# A nanobody against the penicillin-binding protein activator LpoB

Target, bacterial LpoB: MYNWRKMKLRNFILIAIVFIWGCGGSTIRYINPSANFSYIKRVAILPFNNLGDDRYAGERVRSAFTIDLMSREVFEVVEQGEVTKALGGIFREAGVEEGRAVPVDKETLKLIGEKLSIQAVVLGSVDEYPSSGSGGESKIVSISVRMLDTSSGIILWQAKATKTSRSVVRRLIGVEEVDRSELTKDAVKSALDTLL

Starting nanobody: QVQLQESGGGLVQPGGSLRLSCAASGFTFNWSIDSWVRQAPGEGREWVSSISNFDGYTYYADSVKGRFTIARDNVKNTLYLLMDSLKSDDTAVYYCARVDFSDAVLFASWGQGTQVTVSS

Predicted complex (target, then binder):
């Protein structure tokens, strides 16, 4: 006669292990159902907003995102320096006055698209990023990215990815915790996998 | 909010050298470009040089390329413009500016300016 309590206890342990594994990271995505990606050949990655604890987190994540996107060979990615020149050029051409904000709205997107000969831009935010030299503690990298059509201003794709160095599986099998550079690559890869 | 203060201007003879400084208050955790812009008497503002705050790319107007060098000290949060082989045409008020990009918005901060006069 099969043991009822043994079966339920073993199933409870398996469910608990699965729940713990699910805490290692998450990815949420949106793809605009009306989006047509076949016309998008060249894209630019704009500077990322940095809400992390490392002053360079925005550029670290943007650089990792750029390399990963380029490696997929789907889009031509505008070089970072050319993006910098275009943004600086828009500001100089606008006759910049102190206190004037220039939002990346529909009209600015069209101008950026024309200056760089691109059909889409990527905007991003680093929502969490560990400080340099913060060893021994759990690390979290959380990023949000969105792709906008430069002619219409509509969102084509959006994703949020969160990765952590702490994992119950890694503790159980004695594997070293992932450093923040690897977490960055993993978060970027996870976000881009939702599009490509 | 960033506050910028230029210094190091003055009177110099043609062919001379001068180093301008721009002290910035605070660090930014967002991407920014630091620039030098000049304004000669009776003229509009002319862009001179820019440096990206995090990746170090530098850009120069053709009129100063090879003569001027932009640099930044990240520890002191100070922007520099090293001006060599100065000409009378370089006479202007020199401003530093920081263009920040945050949350899909470009925003500029300007200093008060420092006078550079190149004359014999």
């Amino acid at each position: 006669m099969y043991n009822w309590r043994k079966m339920k206890l073993r199933n409870f342990i398996l469910i608990a292990i699965v729940f713990i594994w699910g805490c290692g990271g998450s990815t949420i995505r949106y793809i605009n159902p009306s989006a047509n990606f076949s016309y998008i050949k060249r894209v630019a990655i704009l500077p990322f907003n940095n809400l992390g604890d490392d002053r360079y987190a925005g550029e670290r994540v943007r650089s990792a995102f750029t390399i990963d996107l380029m490696s997929r060979e789907v889009f031509e990615v505008v070089e970072q320096g050319e993006v910098t020149k275009a943004l600086g050029g828009i500001f100089r051409e606008a006759g910049v006055e102190e206190g004037r904000a220039v939002p990346v709205d529909k009209e600015t997107l069209k101008l950026i698209g024309e200056k760089l000969s691109i059909q889409a831009v990527v905007l991003g935010s680093v929502d969490e990023y560990p400080s340099s030299g913060s060893g021994g503690e759990s690390k979290i990298v959380s990023i949000s990215v969105r792709m906008l059509d430069t002619s219409s201003g509509i969102i084509l794709w959006q994703a949020k990815a969160t990765k952590t160095s702490r994992s119950v599986v890694r503790r159980l099998i004695g594997v070293e915790e992932v450093d923040r550079s690897e977490l960055t690559k993993d978060a970027v890869k996870s976000a881009l996998d939702t599009l490509l | 909010q960033v506050q910028l203060q230029e210094s190091g201007g003055g009177l110099v003879q043609p062919g001379g050298s001068l180093r301008l400084s721009c002290a910035a208050s605070g660090f930014t955790f967002n991407w920014s470009i630091d620039s030098w812009v000049r304004q000669a008497p009776g003229e509009g503002r002319e862009w001179v040089s820019s440096i990206s705050n995090f990746d170090g790319y530098t850009y120069y107007a053709d009129s100063v390329k090879g003569r001027f060098t932009i640099a930044r000290d990240n520890v002191k949060n100070t922007l520099y413009l090293l001006m060599d082989s100065l000409k009378s045409d370089d006479t202007a008020v020199y401003y530093c500016a920081r263009v920040d990009f945050s949350d899909a918005v470009l925003f500029a901060s300007w200093g008060q300016g420092t006078q550079v006069t190149v004359s014999s």

The site combines an LpoB helix running through Gln80 to Arg92, an extended loop from Val96 to Val104, and a largely polar stretch from Pro47 to Arg62. The nanobody's CDR3 pairs with the extended loop, backbone to backbone, while CDR1 and CDR2 span the helix and the polar stretch.

All structures and binding effects here come from computation, not measurement. Numbering is sequential along each chain, with no antibody scheme. Below, residues belong to the nanobody unless labelled as the target's, and the baseline is the best design so far.

## CDR3 and the target's nonpolar patches

Round 1 tests V99I+F101L. Val99 rests on target Phe91, and Phe101 sits among target Leu46, Pro47, Val104 and Leu123. The variant is predicted to be a severely compromised binder and is dropped. It has no reliable pose, so neither substitution can be singled out.

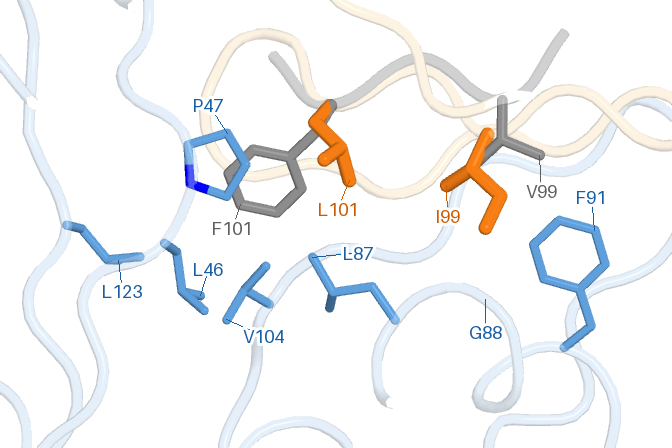
V99I+F101L near target Pro47, Phe91 and Leu123, with old side chains gray, new ones orange and target residues blue. Only one of the repeated predictions is pictured each time, with dashes for its possible hydrogen bonds; a bond that most other predictions lack is treated as absent in the text.

Round 2 makes F107I, where the ring lies along target Gly99, Arg100 and Ala101. Its computed effect is to boost binding, and it enters the baseline. Ile107 keeps the contacts with target Gly99 and Ala101, while Asp103 gains a backbone hydrogen bond to target Asn49 and Ala104 reaches target Leu123. A smaller side chain may let CDR3 settle more closely.

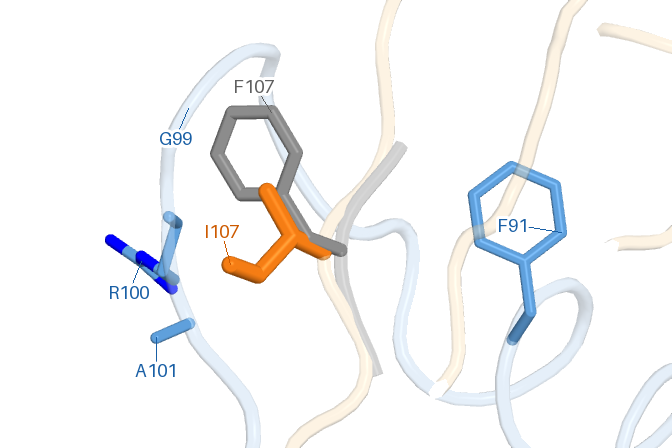
F107I beside target Gly99, Arg100 and Ala101.

## Contacts across the three loops

Round 3 combines F29H+Y57F+Y59K+L106I. Phe29 in CDR1 touches target Arg55, both CDR2 tyrosines lie on the helix, and Leu106 pairs its backbone with target Val102. The predicted interface is far worse than the baseline's, and no dependable pose emerges. Lys59 might be repelled by target Lys85, though it is not tested alone.

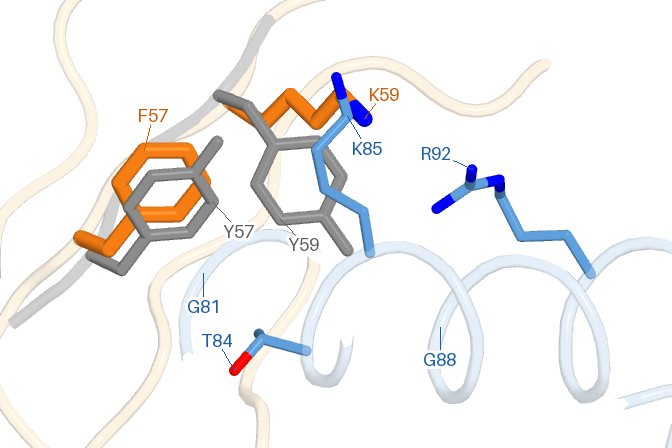
Y57F+Y59K laid onto the baseline's pose, near target Gly81, Thr84 and Lys85.

Round 4 brings F29G+N30S+F54I+F101L. Phe29 and Asn30 hydrogen-bond to target Asn50, Phe54 in CDR2 covers target Tyr56 and Glu59, and Phe101 occupies the patch around target Pro47. The set is predicted to be highly unfavorable for binding. Its placement is uncertain, but shrinking four side chains plausibly removes too much contact surface.

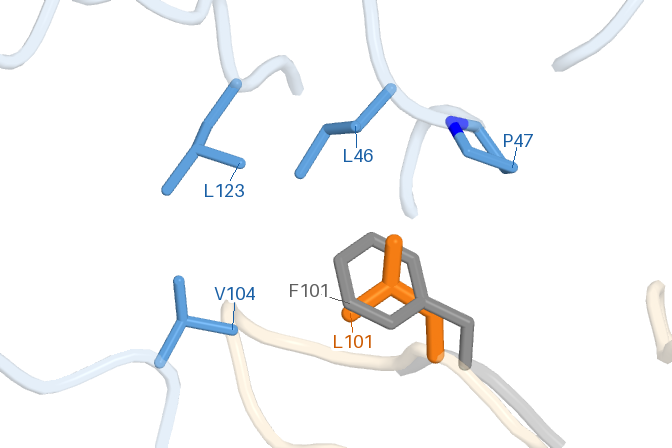
F101L among target Leu46, Pro47, Val104 and Leu123.

Round 5 tries Y59W+L106K+A108Y+S109R. The old residues meet target Lys85, Val102, Phe91 and, marginally, Glu98, respectively. Relative to the baseline, the modelled interaction is much weaker, with no trustworthy geometry. Tyrosine may be too large for position 108, whose backbone bonds to target Gly99.

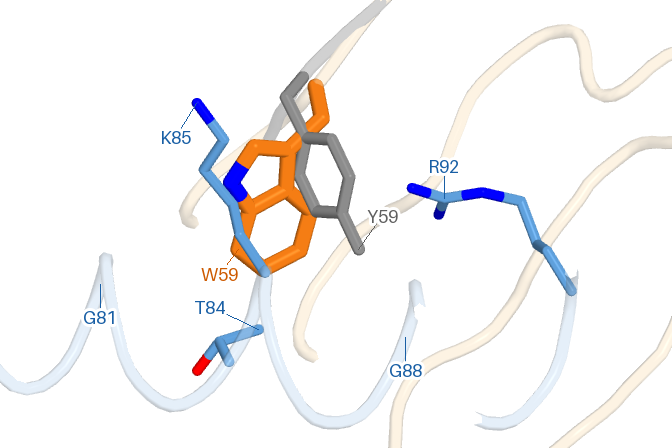
Y59W laid onto the baseline's pose, near target Thr84, Lys85 and Gly88.

Round 6 pairs F101L+D103G, changing the ring beside target Pro47 and the residue whose backbone bonds to target Asn49. The variant behaves in prediction as a far poorer binder and cannot be placed with confidence. Glycine could make the same bond, but it may loosen CDR3.

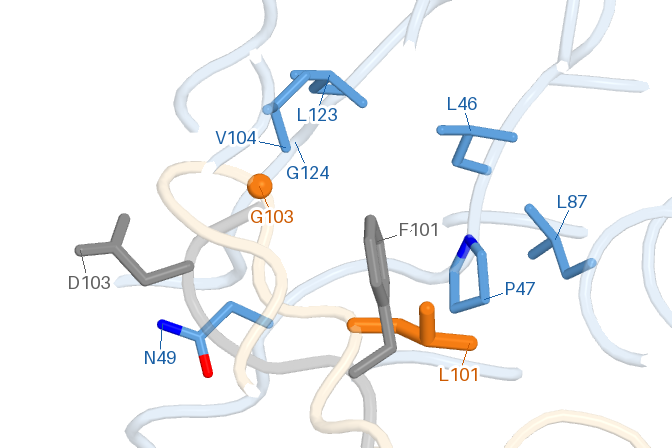
F101L+D103G near target Pro47, Asn49 and Leu123.

Round 7 replaces four aromatics through F27Q+W31L+F54T+Y57M. Phe27 lies on target Arg55, Trp31 on target Pro47, Thr84 and Leu87, Phe54 on target Tyr56, and Tyr57 on the helix. The computed effect is to reduce binding sharply. No clear pose remains, possibly because the smaller or more flexible replacements cannot cover what the flat rings did.

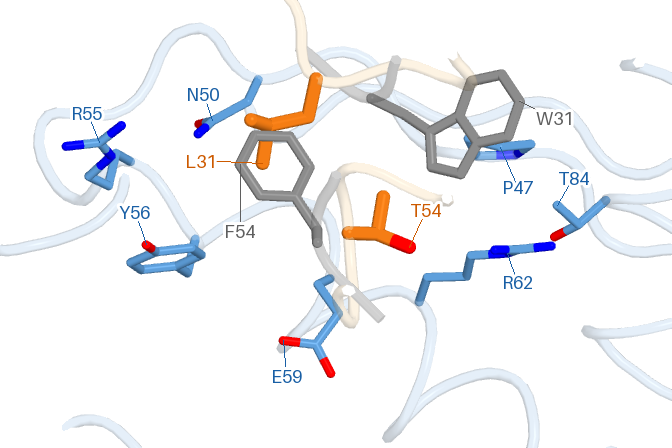
W31L+F54T near target Pro47, Tyr56, Glu59 and Thr84.

## CDR1 at the polar stretch

Round 8 isolates F29S. Phe29 leans on target Arg55 and bonds through its backbone to target Asn50. The predicted interface is much poorer than the baseline's, and its contacts are unresolved. Serine retains the backbone groups, so the likely loss is the ring, which can shield the long side chain of arginine.

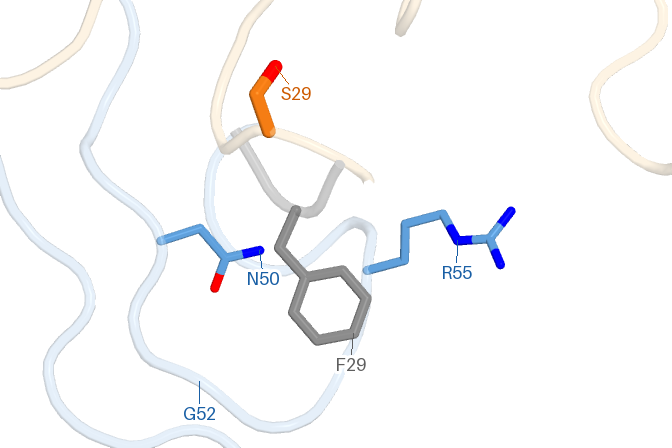
F29S laid onto the baseline's pose, beside target Asn50, Gly52 and Arg55.

## Along the extended loop and its flanks

Round 9 makes V105T in CDR3, where valine touches target Ala101 and Pro103. The substitution is predicted to be strongly unfavorable, and no convincing pose is found. Threonine has nearly valine's shape, which suggests that the cost lies in placing a hydroxyl against nonpolar neighbors.

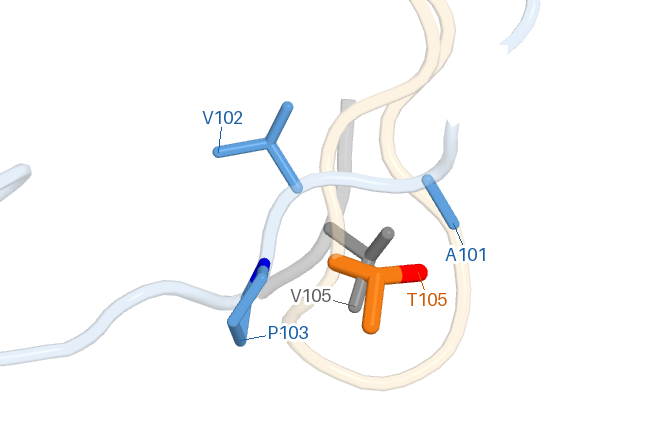
V105T beside target Ala101, Val102 and Pro103.

Round 10 tests I33L+V99I+F101L+S102I. Ile33 in CDR1 touches target Thr84, Val99 and Phe101 occupy their nonpolar patches, and Ser102 hydrogen-bonds to target Asn49. Relative to the baseline, the predicted interaction is stronger, and all four are carried forward.

Leu33 and Ile99 keep the same partners, Leu101 retains only target Pro47, and Ile102 merely grazes target Asn49. These sparser contacts do not explain the gain. V99I+F101L fares badly in round 1, so the pair's effect appears to depend on its company, here I33L, S102I and the inherited F107I.

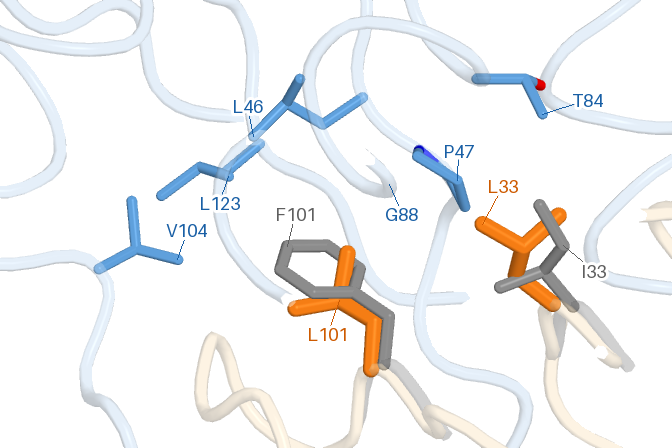
I33L+F101L near target Pro47, Thr84 and Val104.

Round 11 applies V105T to the new baseline, again replacing the valine that faces target Ala101 and Pro103. The variant is predicted to be a greatly impaired binder, without a settled pose. The same result in two backgrounds supports a need for a nonpolar side chain here.

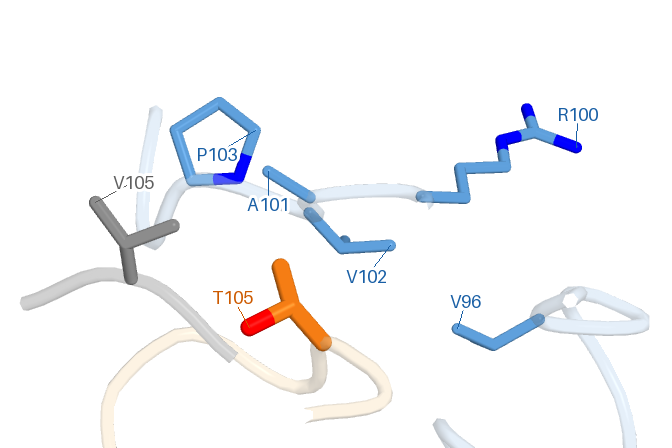
V105T laid onto the baseline's pose, near target Arg100, Ala101 and Pro103.

Round 12 introduces F27D+A108L. Phe27 rests on target Arg55, while Ala108 touches target Phe91 and pairs with the backbone of target Gly99. Their computed effect is to cut binding steeply, leaving the pose in doubt. Leucine may crowd a close approach, and any attraction between aspartate and arginine seems insufficient to compensate.

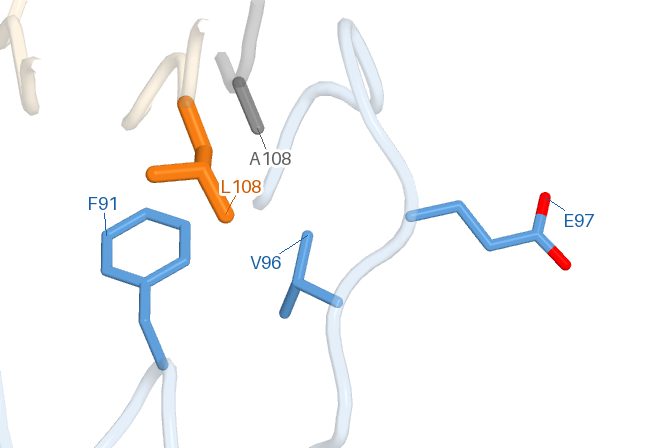
A108L near target Phe91, Val96 and Glu97.

Round 13 makes A104V, at an alanine whose backbone pairs with target Val104. The predicted interface is far worse than the baseline's. The hydrogen bond survives, the new valine touches target Val104 and Leu123, and Ile107 gains contact with target Ala101. The contacts do not account for the loss, though a branched side chain might strain this part of CDR3.

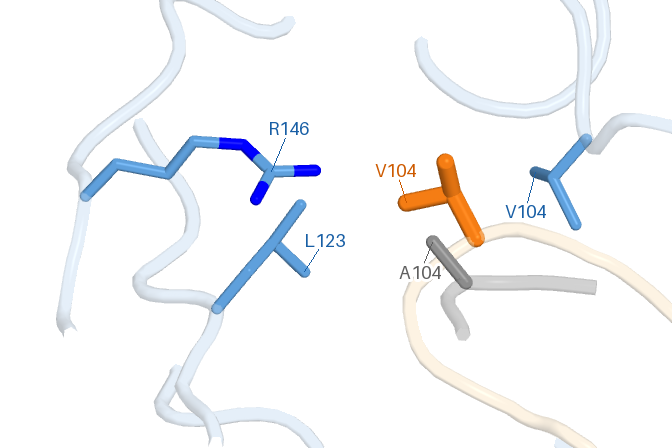
A104V beside target Val104, Leu123 and Arg146.

## The helix face and neighboring hydrogen bonds

Round 14 combines F29Y+Y57P+Y59A+L106H. Phe29 contacts target Asn50 and Arg55, the tyrosines share target Lys85, and Leu106 lies against target Val102. The set is expected to be very unfavorable for binding and yields no credible pose. Proline may distort CDR2, while alanine offers the helix little surface.

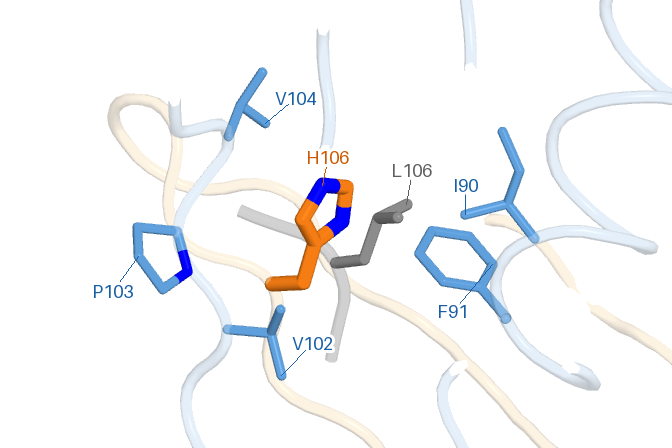
L106H near target Ile90, Phe91 and Val102.

Round 15 tries F29G+N30D+W31F+D103E. Phe29 and Asn30 bond to target Asn50, Trp31 bridges target Pro47 and the helix, and Asp103 bonds to target Asn49. Relative to the baseline, the modelled interaction is far weaker, and the arrangement is uncertain. Altering three consecutive contact residues probably unsettles CDR1.

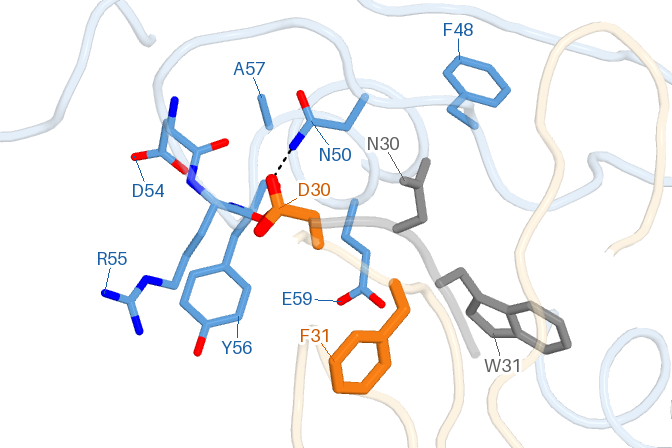
N30D+W31F near target Asn50, Arg55 and Glu59.

Round 16 makes D55E+Y57F in CDR2. Asp55 sits near the like charge of target Glu59, and Tyr57 touches target Gly81, Thr84 and Lys85. The variant is predicted to be an improved binder and becomes the baseline.

Glu55 remains near target Glu59 but forms a salt bridge with target Arg62, presumably thanks to its extra methylene. Phe57 lies on target Gln80 and Gly81, and Tyr59 regains contact with target Thr84 and a hydrogen bond to the backbone of target Gly81. Either substitution, or both, could supply the gain.

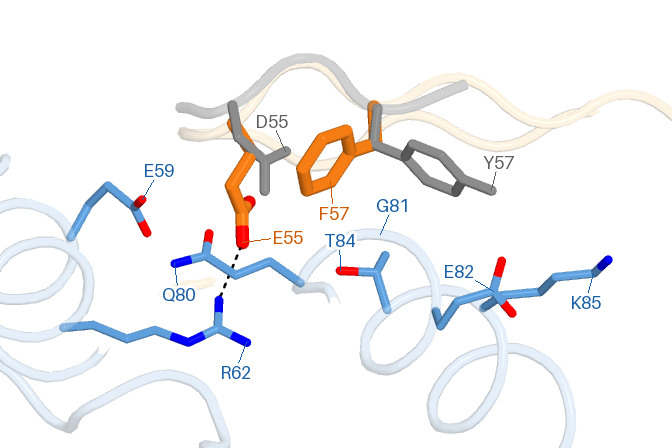
D55E+Y57F near target Glu59, Arg62, Gln80 and Gly81.

Round 17 tests N30D+E55D+F57W+L106P. Asn30 bonds to target Asn50, Glu55 pairs with target Arg62, Phe57 rests on the helix, and Leu106 bonds to the backbone of target Val102. The computed effect is to reduce binding greatly, and the baseline stands. With no reliable pose the cause is open, but proline lacks an amide hydrogen for backbone pairing, and aspartate may fall short of the arginine.

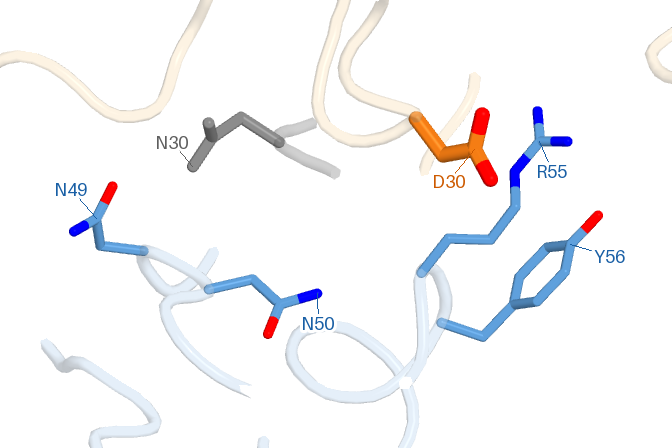
N30D laid onto the baseline's pose, near target Asn49, Asn50 and Arg55.

## The whole interface

The best design is that of round 16, which carries I33L+D55E+Y57F+V99I+F101L+S102I+F107I and is predicted to bind far better than the starting nanobody.

Final sequence: QVQLQESGGGLVQPGGSLRLSCAASGFTFNWSLDSWVRQAPGEGREWVSSISNFEGFTYYADSVKGRFTIARDNVKNTLYLLMDSLKSDDTAVYYCARIDLIDAVLIASWGQGTQVTVSS

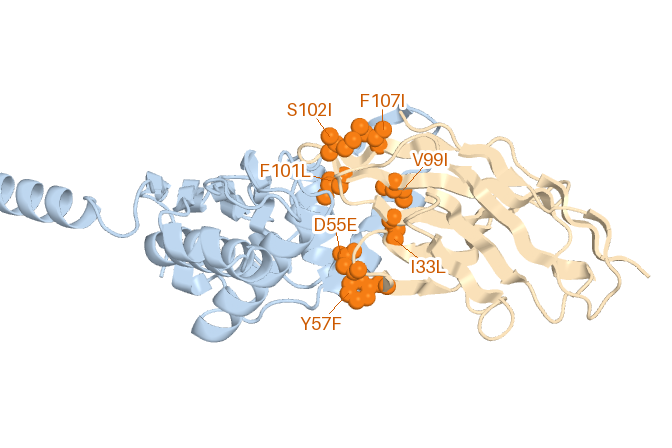
The final complex, with LpoB pale blue, the nanobody pale orange and side chains that differ from the start as orange spheres.

The predictions favor a CDR3 whose backbone at positions 104, 106 and 108 pairs with target Val104, Val102 and Gly99. They prefer alanine at 104, probably also at 108, a nonpolar valine at 105, and isoleucine over phenylalanine at 107. Aliphatic side chains at 99, 106 and 108 cover target Phe91. Leucine at 101 is favored only alongside the other substitutions of round 10.

In CDR1, they favor a ring at 29 against target Arg55. Phe27, Asn30 and Trp31 also appear worth keeping, as do Phe54 and Tyr59 in CDR2, although that evidence comes from combined substitutions. Glutamate at 55, reaching target Arg62, is favored together with phenylalanine at 57 on the helix.

The predictions argue against stripping several aromatics at once, putting a hydroxyl at 105, or adding bulk or proline where the two backbones meet.